# Shaping a nanobody against a Halorubrum output domain

The target, a halobacterial output domain-containing protein from an unclassified Halorubrum: MTGSPDASERYDWDEVSPSVAVIETVASIDERSVTALPPLSRSVDPDALDELVRSGATTTAPTTAIDRIVVSFRYARYEVVVTGSGTVTVDEARA

The starting nanobody (VHH): EVQLVESGGGLVQAGGSLRLSCVASGIINDNTFLAWYRQPPGNERDWVATILRSEIAYADSVKGRFTVSRDNAKNTLYLQMNSLEPEDTATYYCWDYLRGIWGQGTLVTVSS

Predicted complex (target, then binder):
């Protein structure tokens, strides 16, 4: 897939948890109130997501392996990709 | 184990004020998507207010009377309730949208 995602945002995992970042990125393109979205836990364990993604971000050793943490999942009608480097991308899932 | 604990409920006269607290145990500070709900006796839970980081929304029935705030250093969500009326009588719950977790609730009784 070479097209642009519907939303793409960069976060600092020391300041924002990945789970909250997912909600904020989805909310940026979903015109409904954020309270209309289902709990993230229906799609992925938010604590596990935070721990996994942040583990890659907290490694200070200069290795290319840590840049490779990528988590993808479906949330509501969206496909979400979160990286250890701080990127959240969101696309509408195909019907 | 993750928990939300509400406090600050009690008996108050109509027109009075109360401040509720919701303390998140072992969860988070500014990294939650939290809300206040209330359940009047014999009724369903009703949404009151929501905070996502800096964005706050209120139910129409409480706008201008209730204020939500969060103290990230204390892992605490607050609900300041002013100009209370008997119809505000309910058990008030804190809700974590990310994890789908409710607190135990704190009872607010507003007498006329």

The target site has a hydrophobic patch, including Val20, Ile23, Leu40 and Pro46, bordered by acidic Glu24 and Asp47 and the stretch from Val34 to Pro39. All three of the binder's CDR loops touch the site. Numbering is sequential along each chain, with no antibody scheme applied. The structures and binding effects are all model predictions, and experiments could show something different.

Each variant is compared with the best design so far, which I call the parent sequence. Substitutions are always in the binder.

## The CDR3 tip and the edge of CDR1

Leu98Tyr changes a CDR3 residue that rests against target Ser19, Ile23 and Pro46 and shares a backbone hydrogen bond with target Ser41. The variant is predicted to bind far worse. No reliable bound arrangement emerges, so it is only a guess that the large, hydroxyl-tipped ring fits poorly.

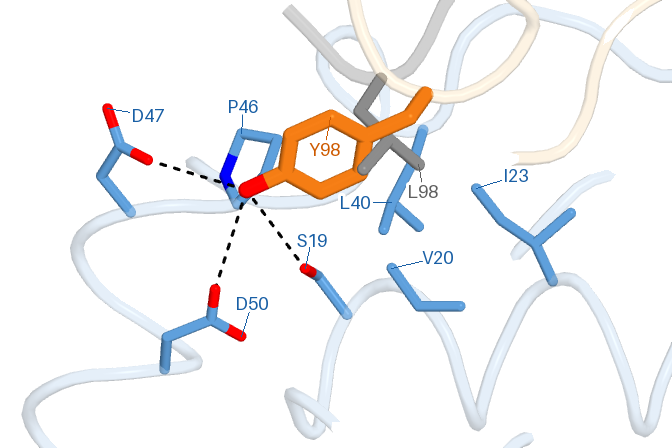
Leu98Tyr, with the old side chain gray, the new one orange, and target Ser19, Val20, Ile23, Leu40 and Pro46 blue. Here and below, any dashes link polar atoms that lie close in one sampled model; the description keeps to bonds found in a majority of the models.

Leu98Phe offers the same patch a ring without the hydroxyl. This is a predicted loss. Phe98 keeps leucine's contacts and adds target Val20 and Leu40, so touching more residues is evidently not enough. A flat, rigid ring may match this surface less well than a branched chain.

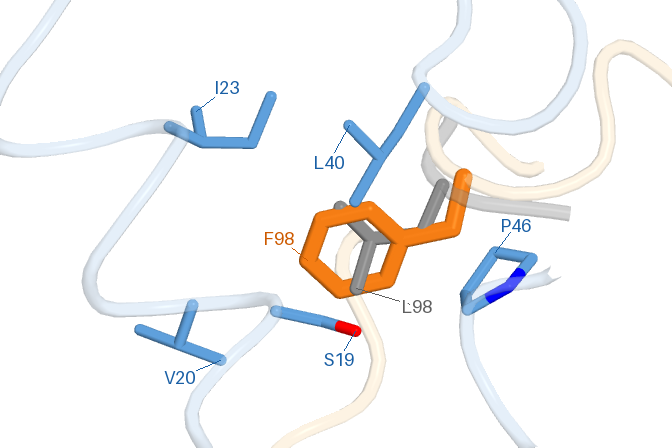
Leu98Phe among target Ser19, Val20, Ile23, Leu40 and Pro46.

In CDR1, Asn31Tyr replaces a residue that lies against target Val16 and Ser17 and hydrogen bonds to the latter's backbone. The variant is expected to be a weaker binder. Tyr31 still touches Val16 but bonds to the backbone of target Glu15 instead, perhaps because it is too long to fit beside Ser17.

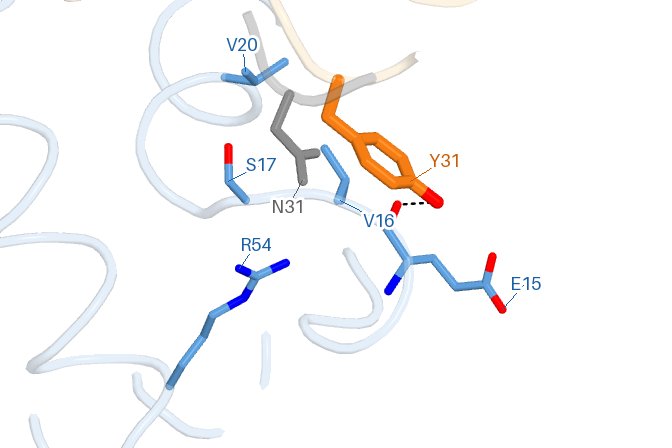
Asn31Tyr beside target Glu15, Val16, Ser17 and Val20.

Asp30Tyr, Tyr97Trp and Leu98His come together. Asp30 has no stable contact, Tyr97 leans on target Thr35, and Leu98 occupies the hydrophobic patch. The result is a large predicted loss, with no dependable pose. Histidine's polar ring is a plausible cause, though the substitutions cannot be separated.

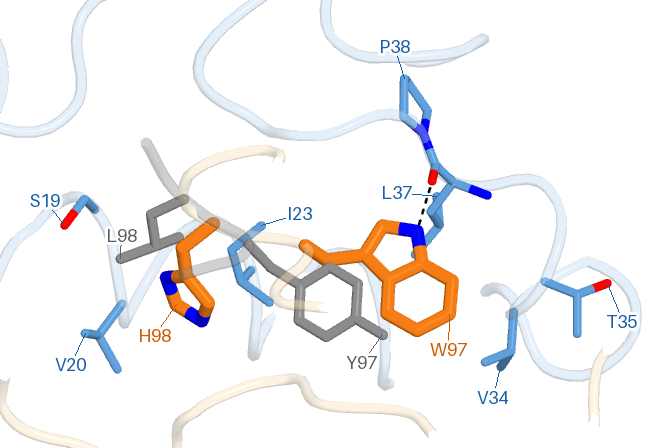
Leu98His and Tyr97Trp near target Val20, Ile23, Val34 and Thr35.

Leu98Gly removes the side chain that meets target Ser19, Ile23 and Pro46. Predicted binding is much worse, and the binder's placement becomes uncertain. Glycine can still make backbone hydrogen bonds, so the likely costs are lost hydrophobic burial and a floppier loop.

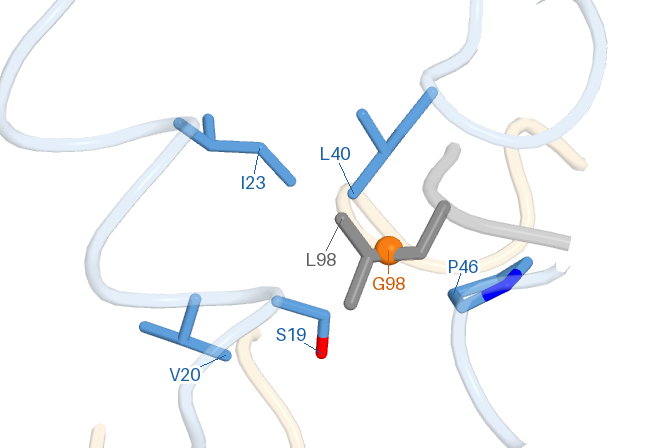
Leu98Gly with target Ser19, Val20, Ile23, Leu40 and Pro46.

Asp30Glu, Tyr97Arg and Leu98Asp lengthen a noncontacting acid and put charges at the positions facing target Thr35 and the hydrophobic patch. This variant is expected to be a far weaker binder. Its contacts cannot be assigned with confidence. Burying aspartate among nonpolar groups is probably costly, although the other substitutions may contribute.

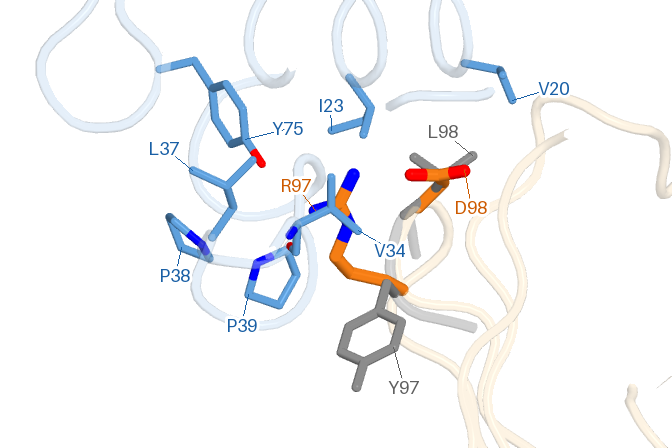
Leu98Asp and Tyr97Arg, laid onto the parent's pose, near target Val20, Ile23, Val34 and Pro39.

Leu52Trp, Leu98Thr and Gly100Ser span CDR2 and CDR3. Leu52 lies against target Glu24, Leu98 covers the patch, and Gly100 grazes target Pro39 and Ser41. A large predicted loss follows, again without a trustworthy complex. Threonine may be too short and polar for the patch, but added bulk at 52 or 100 could also matter.

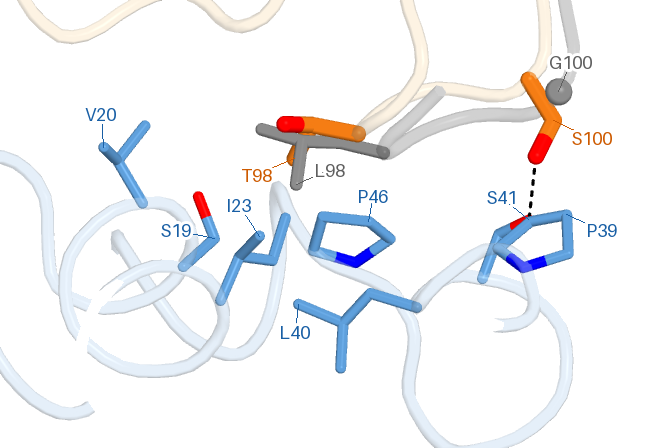
Leu98Thr and Gly100Ser with target Ile23, Pro39, Leu40, Ser41 and Pro46.

## CDR3 along target Pro38 to Ser41

Tyr97Asn exchanges the ring resting on target Thr35 for a small amide. It gives a predicted gain and joins the parent sequence. Asn97 only brushes target Pro39 and Leu40, but neighboring Leu98 now contacts Leu40 and shares a backbone hydrogen bond with it. The smaller residue may let CDR3 settle closer to the target's main chain.

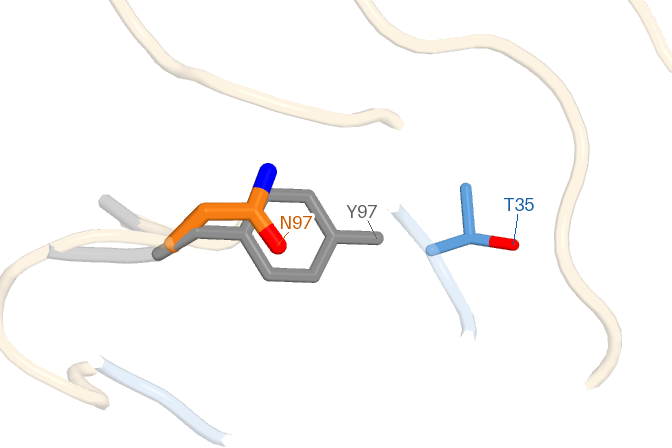
Tyr97Asn beside target Thr35.

Thr32Ser, Leu98Phe and Gly100Ala are made on this new parent. Thr32 has no regular partner, Leu98 sits in the patch, and Gly100 skims target Pro39 and Ser41. The combination is predicted to bind worse. Phe98 adds target Val20 and Ala100 presses on Pro39, but the backbone bonds from position 98 disappear, as does binder Arg99's salt bridge to target Asp47. Extra bulk may push the loop out of alignment.

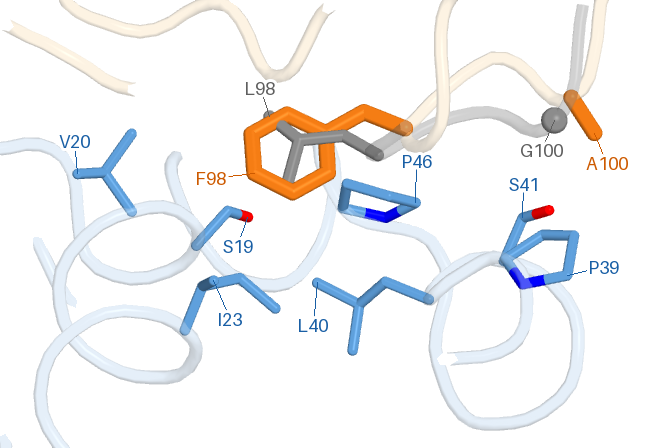
Leu98Phe and Gly100Ala near target Val20, Ile23, Pro39, Leu40 and Ser41.

Asn31Asp, Phe33Tyr and Leu98Val alter, respectively, the contacts with target Val16 and Ser17, with target Ile23 and Val34, and with the central patch. The predicted loss is large. Asp31 and Tyr33 add hydrogen bonds to Ser17 and the Val34 backbone, while Val98 loses target Ser19 and Leu40. Binder Glu55 also ends up near target Glu24. Poorer packing and charge repulsion could outweigh the new bonds.

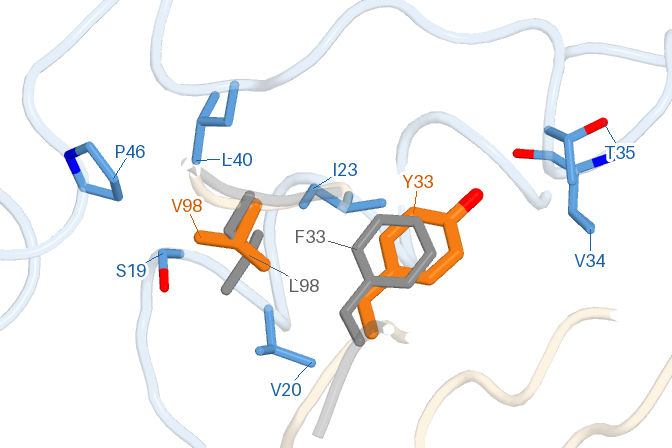
Leu98Val and Phe33Tyr with target Ser19, Ile23, Val34, Leu40 and Pro46.

Leu98Met puts an unbranched hydrophobic chain where leucine meets target Ser19, Ile23, Leu40 and Pro46. It is expected to be a weaker binder. Met98 keeps those partners and the backbone bonds, and adds target Val20, so the contacts do not explain the result. Holding a more flexible side chain still may carry a cost.

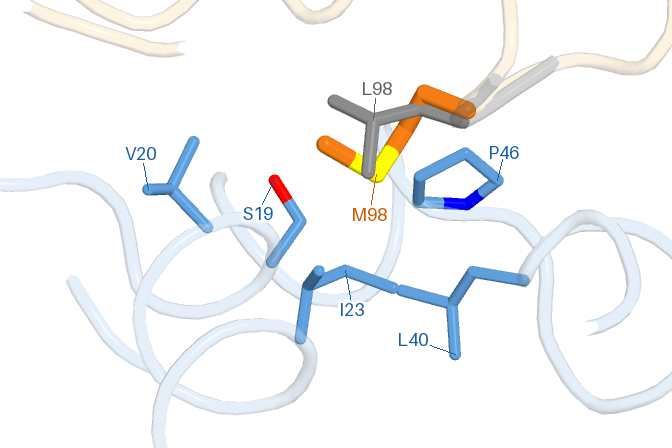
Leu98Met among target Ser19, Val20, Ile23, Leu40 and Pro46.

Trp95Val shrinks the CDR3 residue lying against target Pro39. Predicted binding is essentially unchanged, and the parent keeps tryptophan. Val95 makes no lasting contact, and binder Leu98 loses touch with target Pro46, which suggests that neither contact is indispensable here.

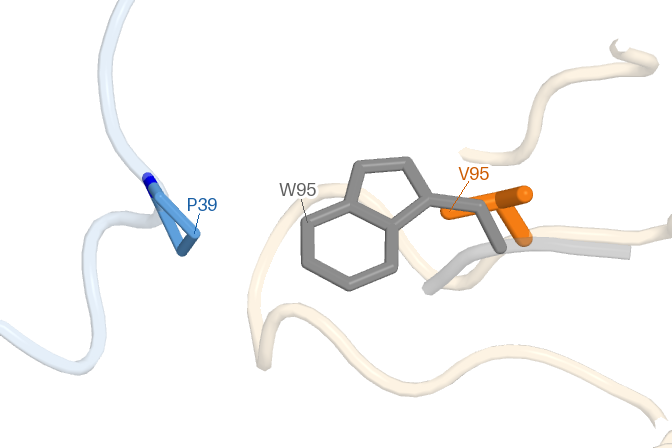
Trp95Val beside target Pro39.

## The face toward target Glu24 and Val34

Ile28Leu, Phe33Val and Ser54Lys arrive together. Of the old residues, only Phe33 consistently touches the target, at Ile23 and Val34. The variant is predicted to bind better, and all three substitutions enter the parent sequence.

Val33 meets target Val20 and Ile23, binder Trp47 and Thr50 take over target Val34, and binder Leu52 reaches target Ala27. Binder Asn31 lets go of target Val16 and Ser17. Removing the ring may bring CDR2 and the framework closer. Leu28 and Lys54 have no stable contacts, but their contribution cannot be excluded.

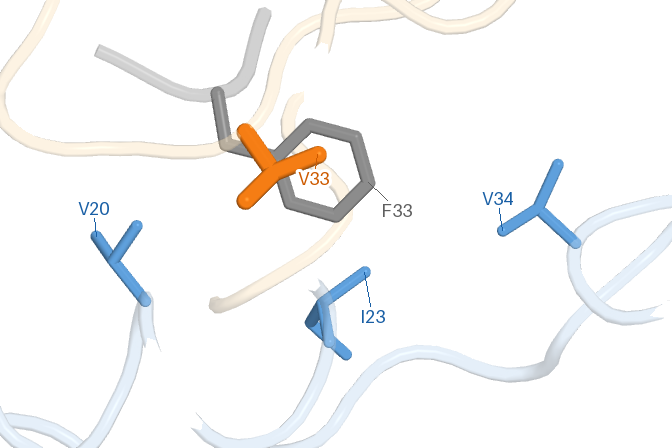
Phe33Val with target Val20, Ile23 and Val34.

Thr32Arg, Val33Tyr and Thr50Met enlarge side chains on this face. Thr32 grazes target Val20, Val33 contacts target Val20 and Ile23, and Thr50 rests on target Val34. Together they produce a large predicted loss. Arg32 and Tyr33 hydrogen bond to the target backbone at Glu15 and Val34, and Met50 still touches Val34. However, binder Trp47 and Leu52 lose target Val34 and Ala27, respectively, as though the bulk props the surfaces apart.

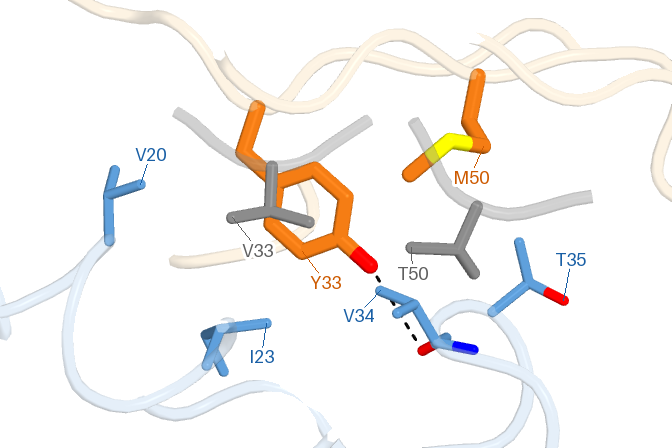
Val33Tyr and Thr50Met near target Val20, Ile23, Val34 and Thr35.

Leu52Asn swaps the side chain touching target Glu24 and Ala27 for a polar one of similar shape. The variant is expected to be a much weaker binder. Asn52 makes only glancing contact with target Glu24 and Val34, and binder Trp47 and Thr50 come away from Val34. Leucine probably suits the nonpolar surface formed by Ala27 and the carbon stem of Glu24.

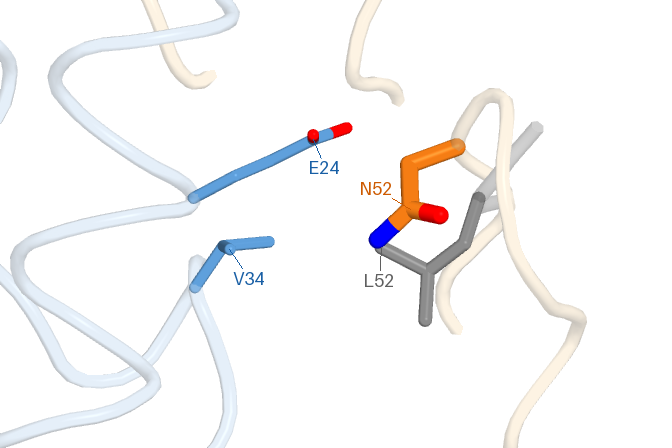
Leu52Asn near target Glu24 and Val34, with the old binder laid onto the new pose.

Thr32Met lengthens a residue that only brushes target Val20. The outcome is a predicted loss. Met32 gains no firmer contact, while binder Leu52 loses target Ala27 and binder Lys63 loses its salt bridge to target Glu31. New contacts appear elsewhere, including a hydrogen bond from binder Asn97 to target Tyr75, so the cost may come from a shift in seating.

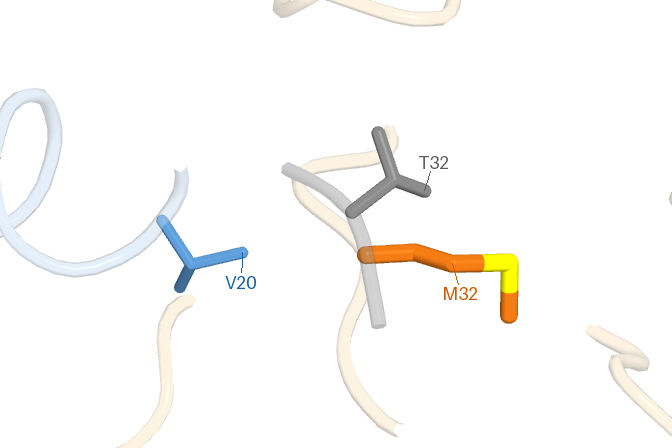
Thr32Met beside target Val20.

Leu52Gln places a longer amide at the position facing target Glu24 and Ala27. It is predicted to bind far worse. Gln52 lies against target Val34 instead, binder Trp47 loses that partner, and binder Val33 leaves target Val20 and Ile23. As with asparagine, binder Arg53 gains a salt bridge to Glu24, which apparently cannot replace the nonpolar packing.

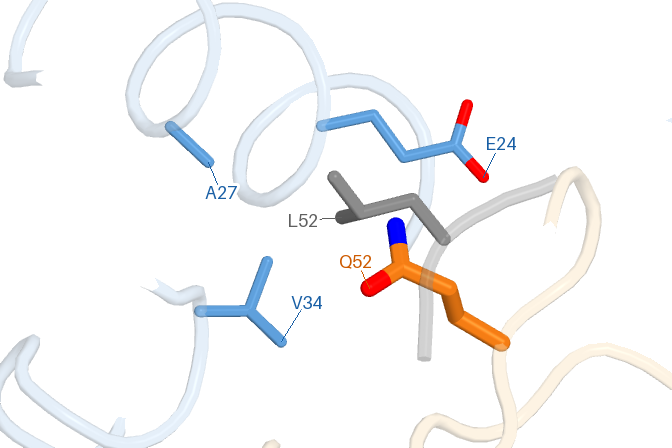
Leu52Gln with target Glu24, Ala27 and Val34.

## The CDR3 backbone and the base of CDR2

Leu98Pro changes the residue that, in this parent, touches target Ser19, Leu40 and Pro46 and pairs with the target backbone at Leu40 and Ser41. A large predicted loss results. Pro98 still covers the patch, but the backbone-to-backbone bonds from binder positions 97 and 98 to Leu40 are gone, along with binder Trp47's contact with target Val34. Proline lacks a backbone NH and restricts the loop, which likely disrupts the pairing.

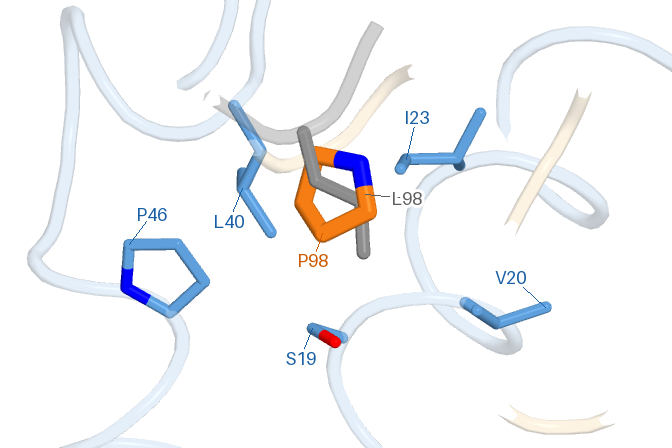
Leu98Pro among target Ser19, Val20, Ile23, Leu40 and Pro46.

Thr50Asp introduces a charge where threonine rests on target Val34. The variant is expected to be a far weaker binder. Asp50 shifts to target Thr35, and although binder Val33 and Leu52 pick up Val34, binder Trp47 loses it and Leu52 leaves target Ala27. A carboxylate probably resists burial against valine, rearranging this face.

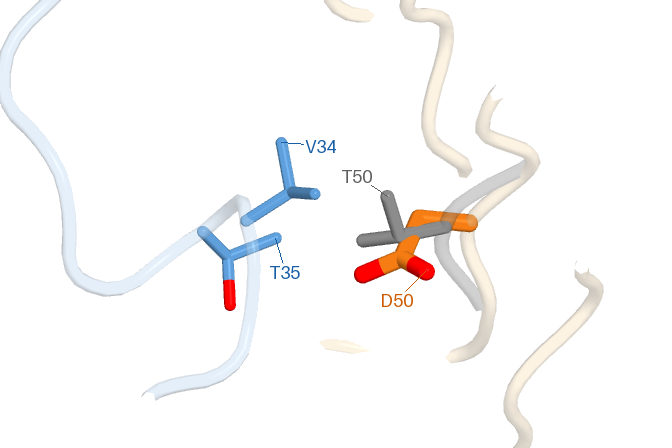
Thr50Asp near target Val34 and Thr35, with the old binder laid onto the new pose.

## The whole interface

The best design carries Ile28Leu, Phe33Val, Ser54Lys and Tyr97Asn: EVQLVESGGGLVQAGGSLRLSCVASGILNDNTVLAWYRQPPGNERDWVATILRKEIAYADSVKGRFTVSRDNAKNTLYLQMNSLEPEDTATYYCWDNLRGIWGQGTLVTVSS

It is predicted to bind far better than the starting nanobody, and its interface is modelled with confidence.

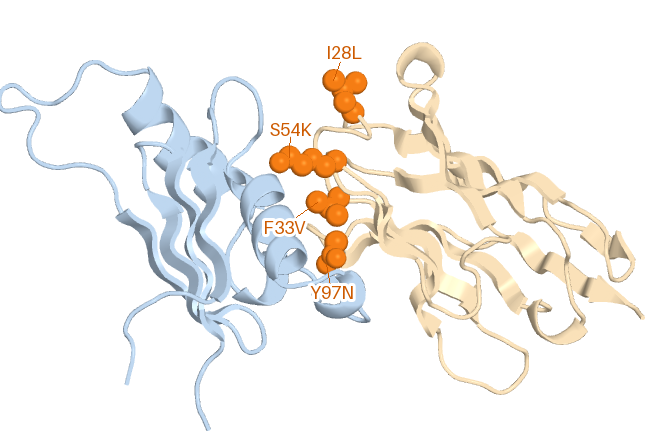
The final complex, with the target pale blue, the binder pale orange, and side chains that differ from the start as orange spheres.

The predictions favor a CDR3 that combines hydrophobic packing with backbone pairing at target Leu40 and Ser41. Leucine is preferred at binder position 98, where phenylalanine and methionine bring predicted losses, and tyrosine, glycine and proline large ones. Beside it, compact Asn97 is favored over tyrosine, and Arg99 supplies a salt bridge to target Asp47. Position 95 accepts either tryptophan or valine.

Around target Val34, they favor close, largely nonpolar packing: hydrophobic Leu52, small, uncharged Thr50, and framework Trp47 within reach. A small hydrophobic residue at binder position 33 fits this picture, though valine is never tested alone, and threonine is preferred to methionine at 32. Binder Asp60 and Lys63 add salt bridges to target Arg32 and Glu31, but neither position is varied.

The models argue against amides at 52, a negative charge at 50, extra bulk around 32 and 33, and changes that break CDR3's backbone pairing. Added contacts tend not to improve predicted binding when they come at the expense of this fit.